Student: The target is the ATP synthase epsilon chain from Ponticaulis: MSDAKLNFSLVSPARELFSGQVDHVIAPGSEGEFGVLPNHAPFMSTLRSGRVRIIDGNEVHRYFVHGGFADVTPEGLTILAEEAIRLEDLNEEGIREAITKAEIARSQAGDDKVAQFKAEGDIQRLKAQLEALSEAHH

The starting design is a 78-residue minibinder: PLPPPEDPSLIDYEALARATQLAVRRIFENHPNTFPDFEEELRRYMENYKDWPPEVREFIRRVFKVVWRVYYKRRLRR

Computed backbone of the complex, before any changes:
């Protein structure tokens, strides 16, 4: 009986965060979550900020990704992300404090468009982290 | 070679990382039956960014190396 597996790698510029053969990966596409199974048709997609679930038997590994890009080839799936962190390593209280700080920075930016853009990006990324944590409890 | 943005704070690291990943994939696709040379291909790719700030070029090199290892390992298992 054939048990096809998906070669999967989750990497950031700093390091490889996950590598292995798995059953299934669910990633946050721009139009909703999508799943990748072994022998999936080739495609490429940017990812919205959110959770990536890696399913291997009874194990589920969960990461928050930001700035992600998925590339599926016959050889497997690679996700390259600017930021990737295990969901269990996120601290809700710390995220909420960071949001408050970023909101203050936004309000203090005035006409500084670079500072406004950075603060708004930080807020959106941090709120996505909270959303991903909320989804993990359900 | 690609010119860097005049304002360094506008450098789009996500786009750089994506372009680098796709470049590495293309390199391996263009060498289906052999192992491409890492140092030669990295040198060639980095010519596109010769005028970019050193910290950005180092970022691109890091992405190239990490992604190269992914495709290299997969080639070994074929």
């Amino acid at each position: 009986m054939s048990d096809a597996k998906l070669n999967f790698s989750l990497v950031s510029p700093a390091r490889e965060l996950f590598s292995g053969q798995v059953d299934h990966v669910i990633a946050p596409g721009s139009e909703g979550e999508f799943g990748v199974l072994p022998n999936h048709a080739p495609f490429m997609s940017t990812l919205r900020s959110g959770r990536v679930r890696i399913i291997d038997g009874n194990e589920v590994h969960r990461y928050f990704v930001h700035g992600g890009f998925a590339d599926v080839t016959p050889e497997g799936l690679t996700i390259l992300a600017e930021e990737a962190i295990r969901l269990e390593d996120l601290n809700e209280e710390g995220i909420r404090e960071a949001i408050t700080k970023a909101e203050i920075a936004r309000s203090q930016a005035g006409d500084d468009k670079v500072a406004q853009f950075k603060a708004e990006g930080d807020i959106q990324r941090l709120k996505a982290q909270l959303e991903a944590l909320s989804e993990a409890h359900h | 070679p690609l010119p860097p943005p005049e304002d360094p704070s506008l450098i789009d690291y996500e786009a750089l990382a994506r372009a680098t990943q796709l470049a590495v994939r293309r390199i391996f696709e263009n060498h289906p039956n052999t192992f491409p040379d890492f140092e030669e291909e990295l040198r060639r790719y980095m010519e596109n960014y010769k005028d970019w700030p050193p910290e950005v070029r180092e970022f691109i090199r890091r992405v190239f190396k990490v992604v190269w290892r992914v495709y290299y390992k997969r080639r070994l298992r074929r």

Tutor: All the structures and binding effects we discuss are computed predictions, not laboratory measurements.

Student: The first trial is Q21→H. Is this variant predicted to bind worse than the starting design?

Tutor: No, better, and it becomes the reference, our best design so far. In binder helix 1, Q21 lies against the target's F69 and L80. Histidine keeps F69, reaches T78 and hydrogen-bonds to D71. That bond plausibly outweighs the packing lost from binder R18 to target T46 and from binder L22 to target F69.

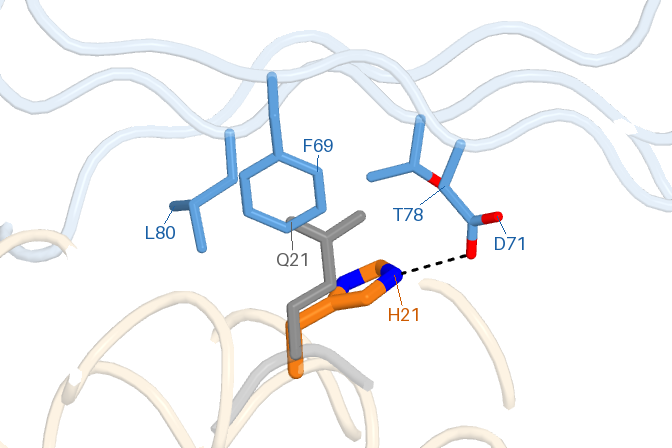
Q21→H near target F69, D71, T78 and L80, with the old side chain gray, the new one orange and target residues blue. Throughout, dashed lines are the polar contacts of just the one model drawn; the text goes by what most predictions agree on, which may be fewer bonds.

Student: How would you categorise the predicted effect of H21→L/R62→F?

Tutor: Strongly affinity-reducing, with no reliable placement of the binder. Leucine cannot make histidine's hydrogen bond to target D71, while R62, in binder helix 3, only grazes target P13 in the reference. The lost bond is a reasonable suspect, but the two substitutions cannot be separated.

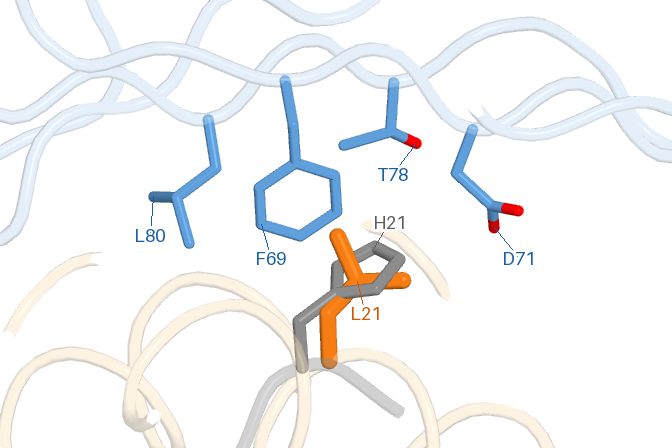
H21→L with target F69, D71, T78 and L80.

Student: Weaker or stronger in the prediction: the binder with R74→L?

Tutor: Much weaker, and its position on the target becomes uncertain. From helix 3, R74 rests against the target's E75 and G76 and hydrogen-bonds to T78 and the L77 backbone. Leucine is shorter and has no side-chain donors, so it probably removes an anchor.

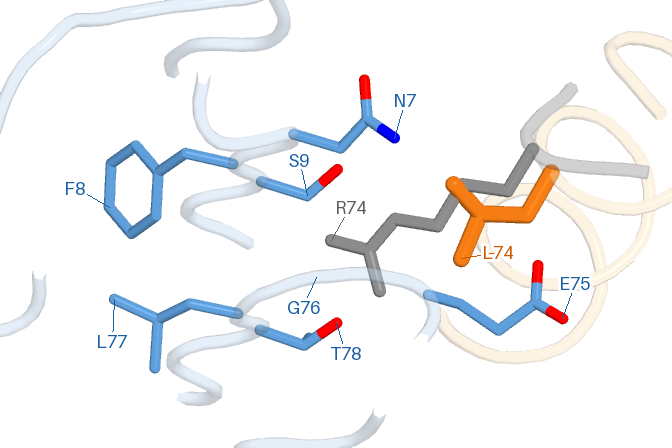
R74→L beside target N7 to S9 and E75 to T78.

Student: Is the F59→A variant expected to bind worse than the reference?

Tutor: No, about equally, so the reference stays. The F59 ring in helix 3 covers target P13, and alanine makes no lasting contact. That packing seems dispensable, perhaps because binder V63 also lies against the proline.

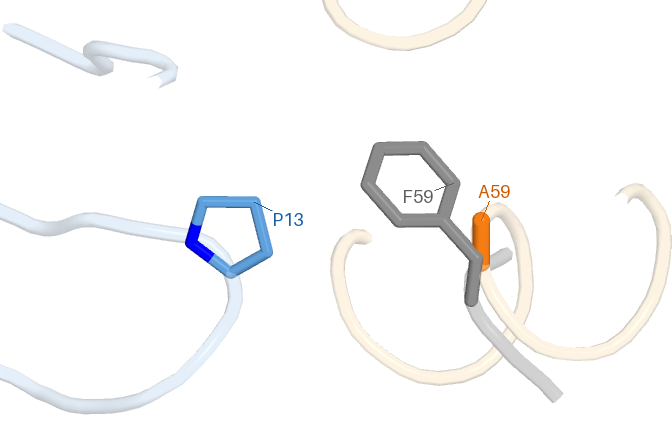
F59→A next to target P13.

Student: Which category do the predictions give R77→Y?

Tutor: Affinity-reducing, by a large margin. R77, near the end of helix 3, touches and hydrogen-bonds to the target's Q21, whereas tyrosine finds no consistent partner. Binder R62 gains packing on target P13, but binder R78 loses its salt bridge to target E75. The bulky ring may unsettle this end of the binder, though the contacts do not establish the cause.

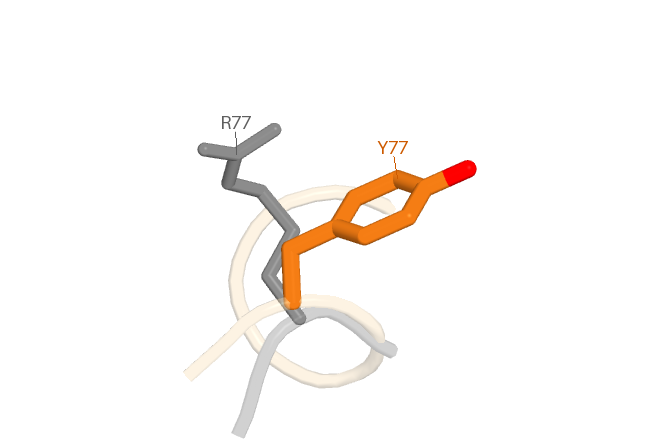
R77→Y with the old binder laid onto the new pose and no target residue close enough to be drawn.

Student: Does R25→S make modelled binding weaker or stronger?

Tutor: Far weaker, with no dependable docking. R25 extends from helix 1 to form a salt bridge with target D71 and lie against T73. Serine has neither the charge nor the reach, which likely explains the loss.

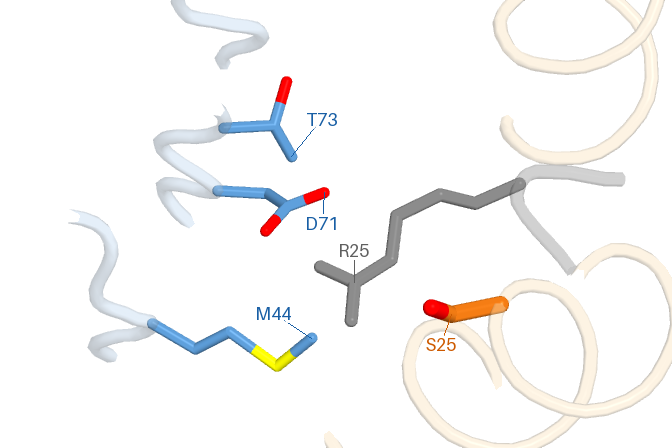
R25→S with target M44, D71 and T73.

Student: Is the R18→M variant predicted to be a worse binder than the reference?

Tutor: No, it is better, and we carry it forward. In the reference, R18 of helix 1 meets only target F69. Methionine keeps that contact and adds target M44. A flexible, uncharged side chain presumably suits this hydrophobic patch better than a charged one.

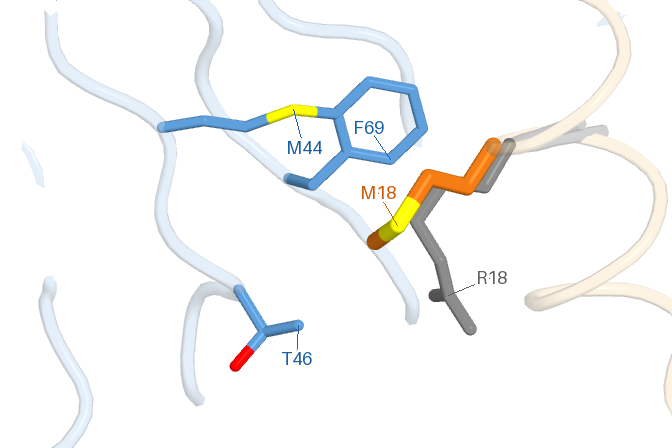
R18→M among target M44, T46 and F69.

Student: How do you classify the computed effect of R25→K/R74→H?

Tutor: Sharply affinity-reducing, and no convincing complex emerges. Lysine keeps the positive charge but lacks arginine's broad, forked tip for pairing with target D71. Histidine is probably too short to reproduce R74's bonds to target L77 and T78. Either change, or both, could be responsible.

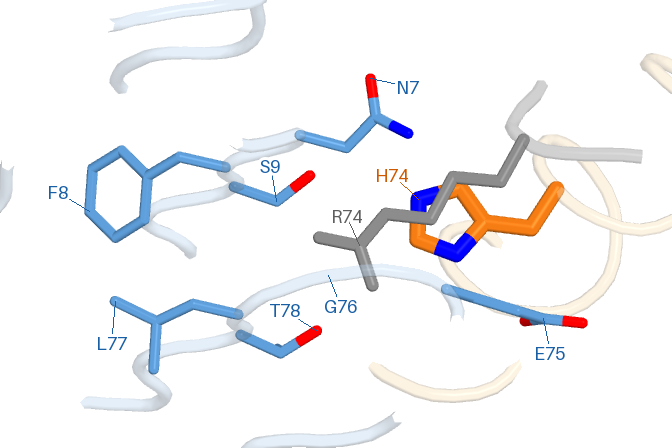
R74→H alongside target N7 to S9 and E75 to T78.

Student: And with A17→D/R25→K, is binding expected to be weaker or stronger?

Tutor: Much weaker, again without a trustworthy pose. A17 in helix 1 just brushes the target's F69 and L80, so aspartate would put a charge beside hydrophobic groups. Lysine may also weaken the pairing with target D71. Both trials with K25 include another substitution, so its own cost remains unknown.

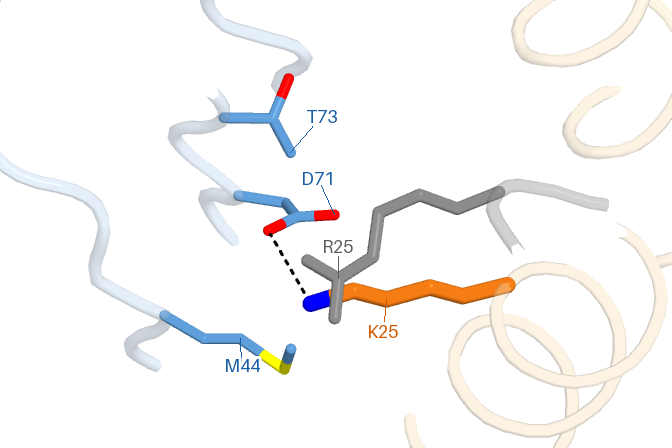
R25→K near target M44, D71 and T73.

Student: Does the L22→Y variant come out worse than the reference in predicted binding?

Tutor: Yes, far worse. L22 in helix 1 sits against target M44, and tyrosine holds no stable contact with the target. Binder M18 also slips off M44 and meets target T46 instead. The larger, more rigid side chain appears to disrupt the packing around M44.

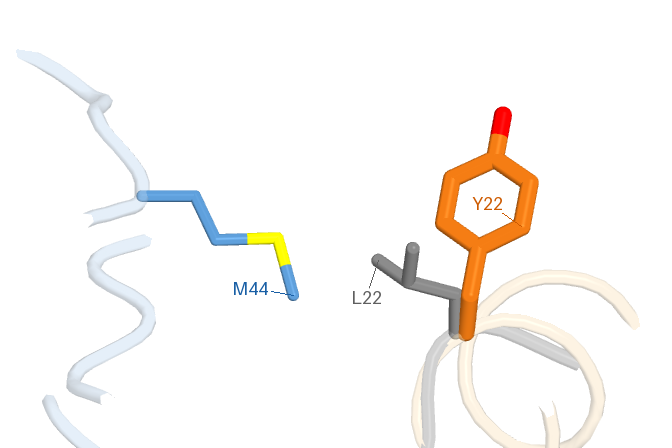
L22→Y beside target M44.

Student: What is the predicted category for E14→Q?

Tutor: Affinity-neutral, so we keep E14. This helix 1 glutamate touches target G67 and sits near the like-charged target E82. Glutamine removes the charge and hydrogen-bonds to the backbone of target G68. That sounds favorable, and the contacts do not explain why it brings no clear gain.

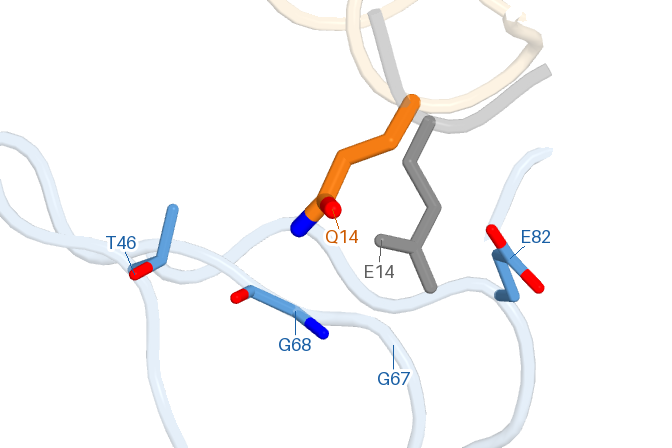
E14→Q with target T46, G67, G68 and E82.

Student: Weaker or stronger, as modelled: the binder with R25→I?

Tutor: Far weaker, and the binder has no well-defined position. Isoleucine offers hydrophobic bulk but cannot replace the salt bridge to target D71. Taken with serine, this suggests that the site needs arginine's charge and length.

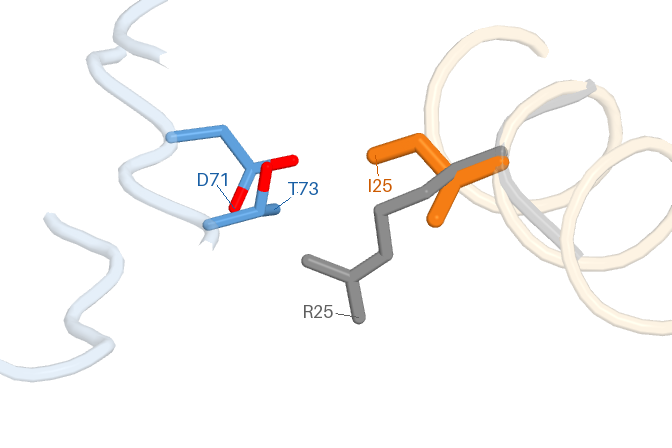
R25→I near target D71 and T73, with the variant laid onto the earlier design's pose.

Student: Is the H21→N variant computed to bind worse than the reference?

Tutor: No, it is equivalent, and H21 stays. Asparagine retains the packing on target F69 and the hydrogen bond to D71. It gives up target T78, and binder V66 loses touch with target R15. The shared bond therefore seems more important than the histidine ring.

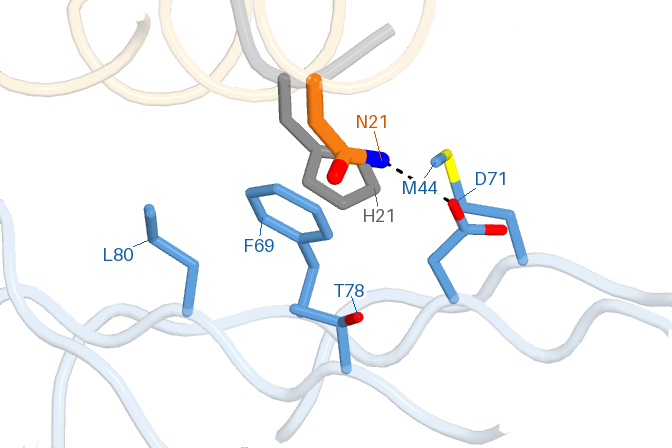
H21→N among target M44, F69, D71, T78 and L80.

Student: How should I categorise V70→I from the predictions?

Tutor: Affinity-reducing. V70 in helix 3 rests on target S9, and isoleucine reaches V11 as well. However, binder R25 loses its contact with target T73, and binder V66 its contact with target R15. The extra methylene group may nudge a close-fitting helix out of place.

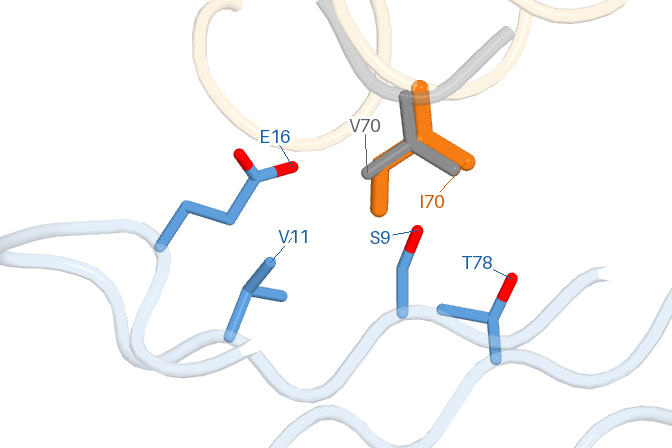
V70→I facing target S9, V11, E16 and T78.

Student: Is predicted binding weaker or stronger with H21→I/R78→N?

Tutor: Much weaker, with no credible arrangement of the complex. Isoleucine cannot hydrogen-bond to target D71, and asparagine at the binder's tail cannot make R78's salt bridge to target E75. The result echoes the trial with leucine at 21, but again a second substitution prevents us from assigning the cause.

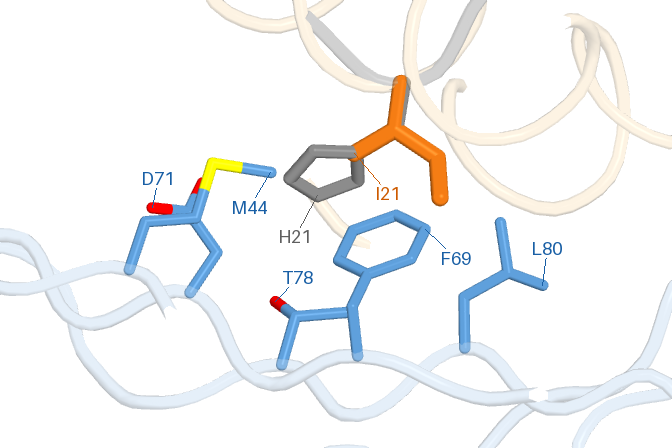
H21→I near target M44, F69, D71, T78 and L80, with the variant laid onto the earlier design's pose.

Student: Is the E14→L/F59→Y variant expected to bind worse than the reference?

Tutor: No, better, and both substitutions enter the reference. Leucine removes the like charge near target E82 and packs against target T46 and G68 in place of G67. Tyrosine keeps the ring on target P13, while its hydroxyl bonds to E82. Binder M18 also picks up target T46. The two may cooperate, replacing a repulsion at E82 with a hydrogen bond, but neither is tested alone.

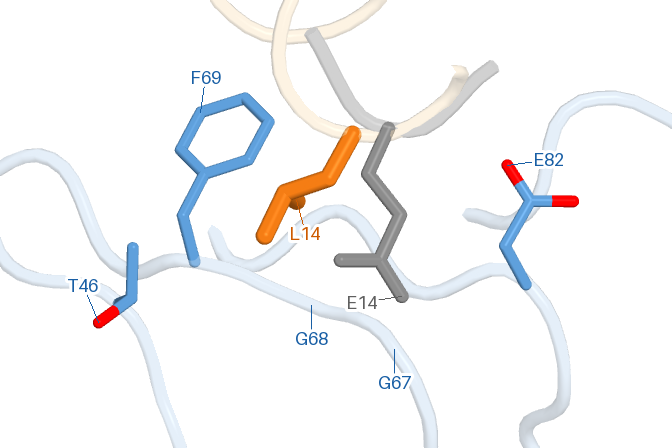
E14→L with target T46, G67, G68, F69 and E82.

Student: Which predicted category fits A17→F?

Tutor: Affinity-reducing. Where alanine only skims target F69 and L80, phenylalanine presses against the target's V11, S12, P13, L80 and A81. New contacts also link binder L14 to target E82, binder H21 to target L80 and binder K73 to target S19. Yet L14 leaves target T46 and G68, and binder M18 leaves target M44. The ring seems to act as a wedge, displacing packing that matters more.

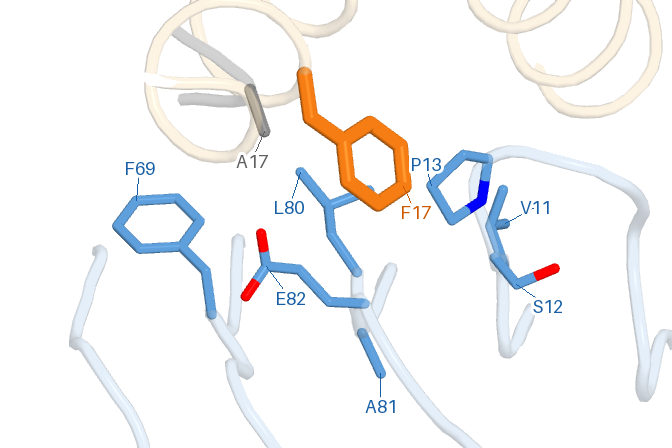
A17→F amid target V11 to P13, F69 and L80 to E82.

Student: Weaker or stronger, by prediction: the binder with R77→A?

Tutor: Neither, and the reference stands. Here R77 makes only glancing contact with target N7, and alanine has no persistent contact. Since the arginine can go, the earlier drop with tyrosine more likely reflects the added ring, although that trial uses a different reference.

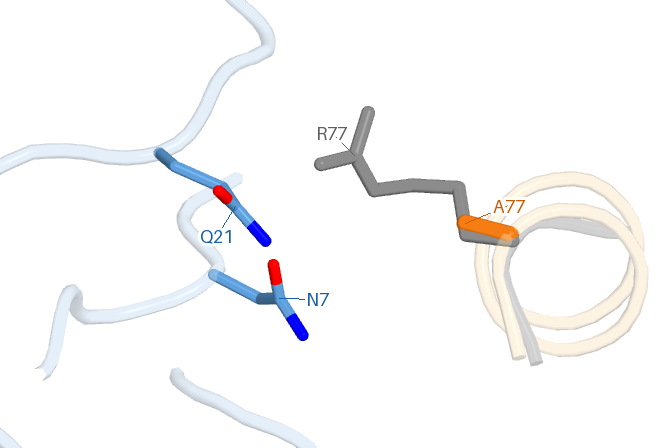
R77→A with target N7 and Q21.

Student: Which design is best overall?

Tutor: The one with E14→L/R18→M/Q21→H/F59→Y. It is predicted to bind far better than the starting design, with a confidently modelled interface.

Its sequence is: PLPPPEDPSLIDYLALAMATHLAVRRIFENHPNTFPDFEEELRRYMENYKDWPPEVREYIRRVFKVVWRVYYKRRLRR

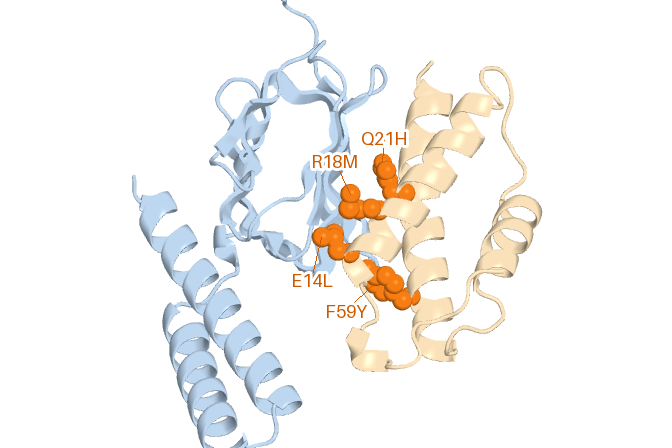
The whole final complex, with the target pale blue, the binder pale orange and the side chains that differ from the start as orange spheres.

Student: What does this target want from a binder?

Tutor: The predictions favor two helices lying across the target's strands, held by polar anchors. Binder R25 forms a salt bridge with target D71, and binder R74 hydrogen-bonds to target T78 and the L77 backbone. Both are best left as arginine. Binder position 21 favors a side chain that also hydrogen-bonds to D71, with histidine and asparagine serving about equally.

Around these anchors, they favor well-fitted hydrophobic packing: methionine at 18 and leucine at 22 against the target's M44 and F69 patch, with alanine at 17 and valine at 70. Leucine at 14 and tyrosine at 59 are favored as a pair, packing on target T46 and G68 and bonding to target E82. Binder R62, V63 and V66 cover target P13 and V11, and binder K73 pairs with target E16, though none is tested alone.

The predictions argue against short or nonpolar replacements for the anchoring arginines, aromatic rings at binder positions 17, 22 and 77, and even a small enlargement at 70. A bigger side chain can add contacts of its own while costing its neighbours theirs.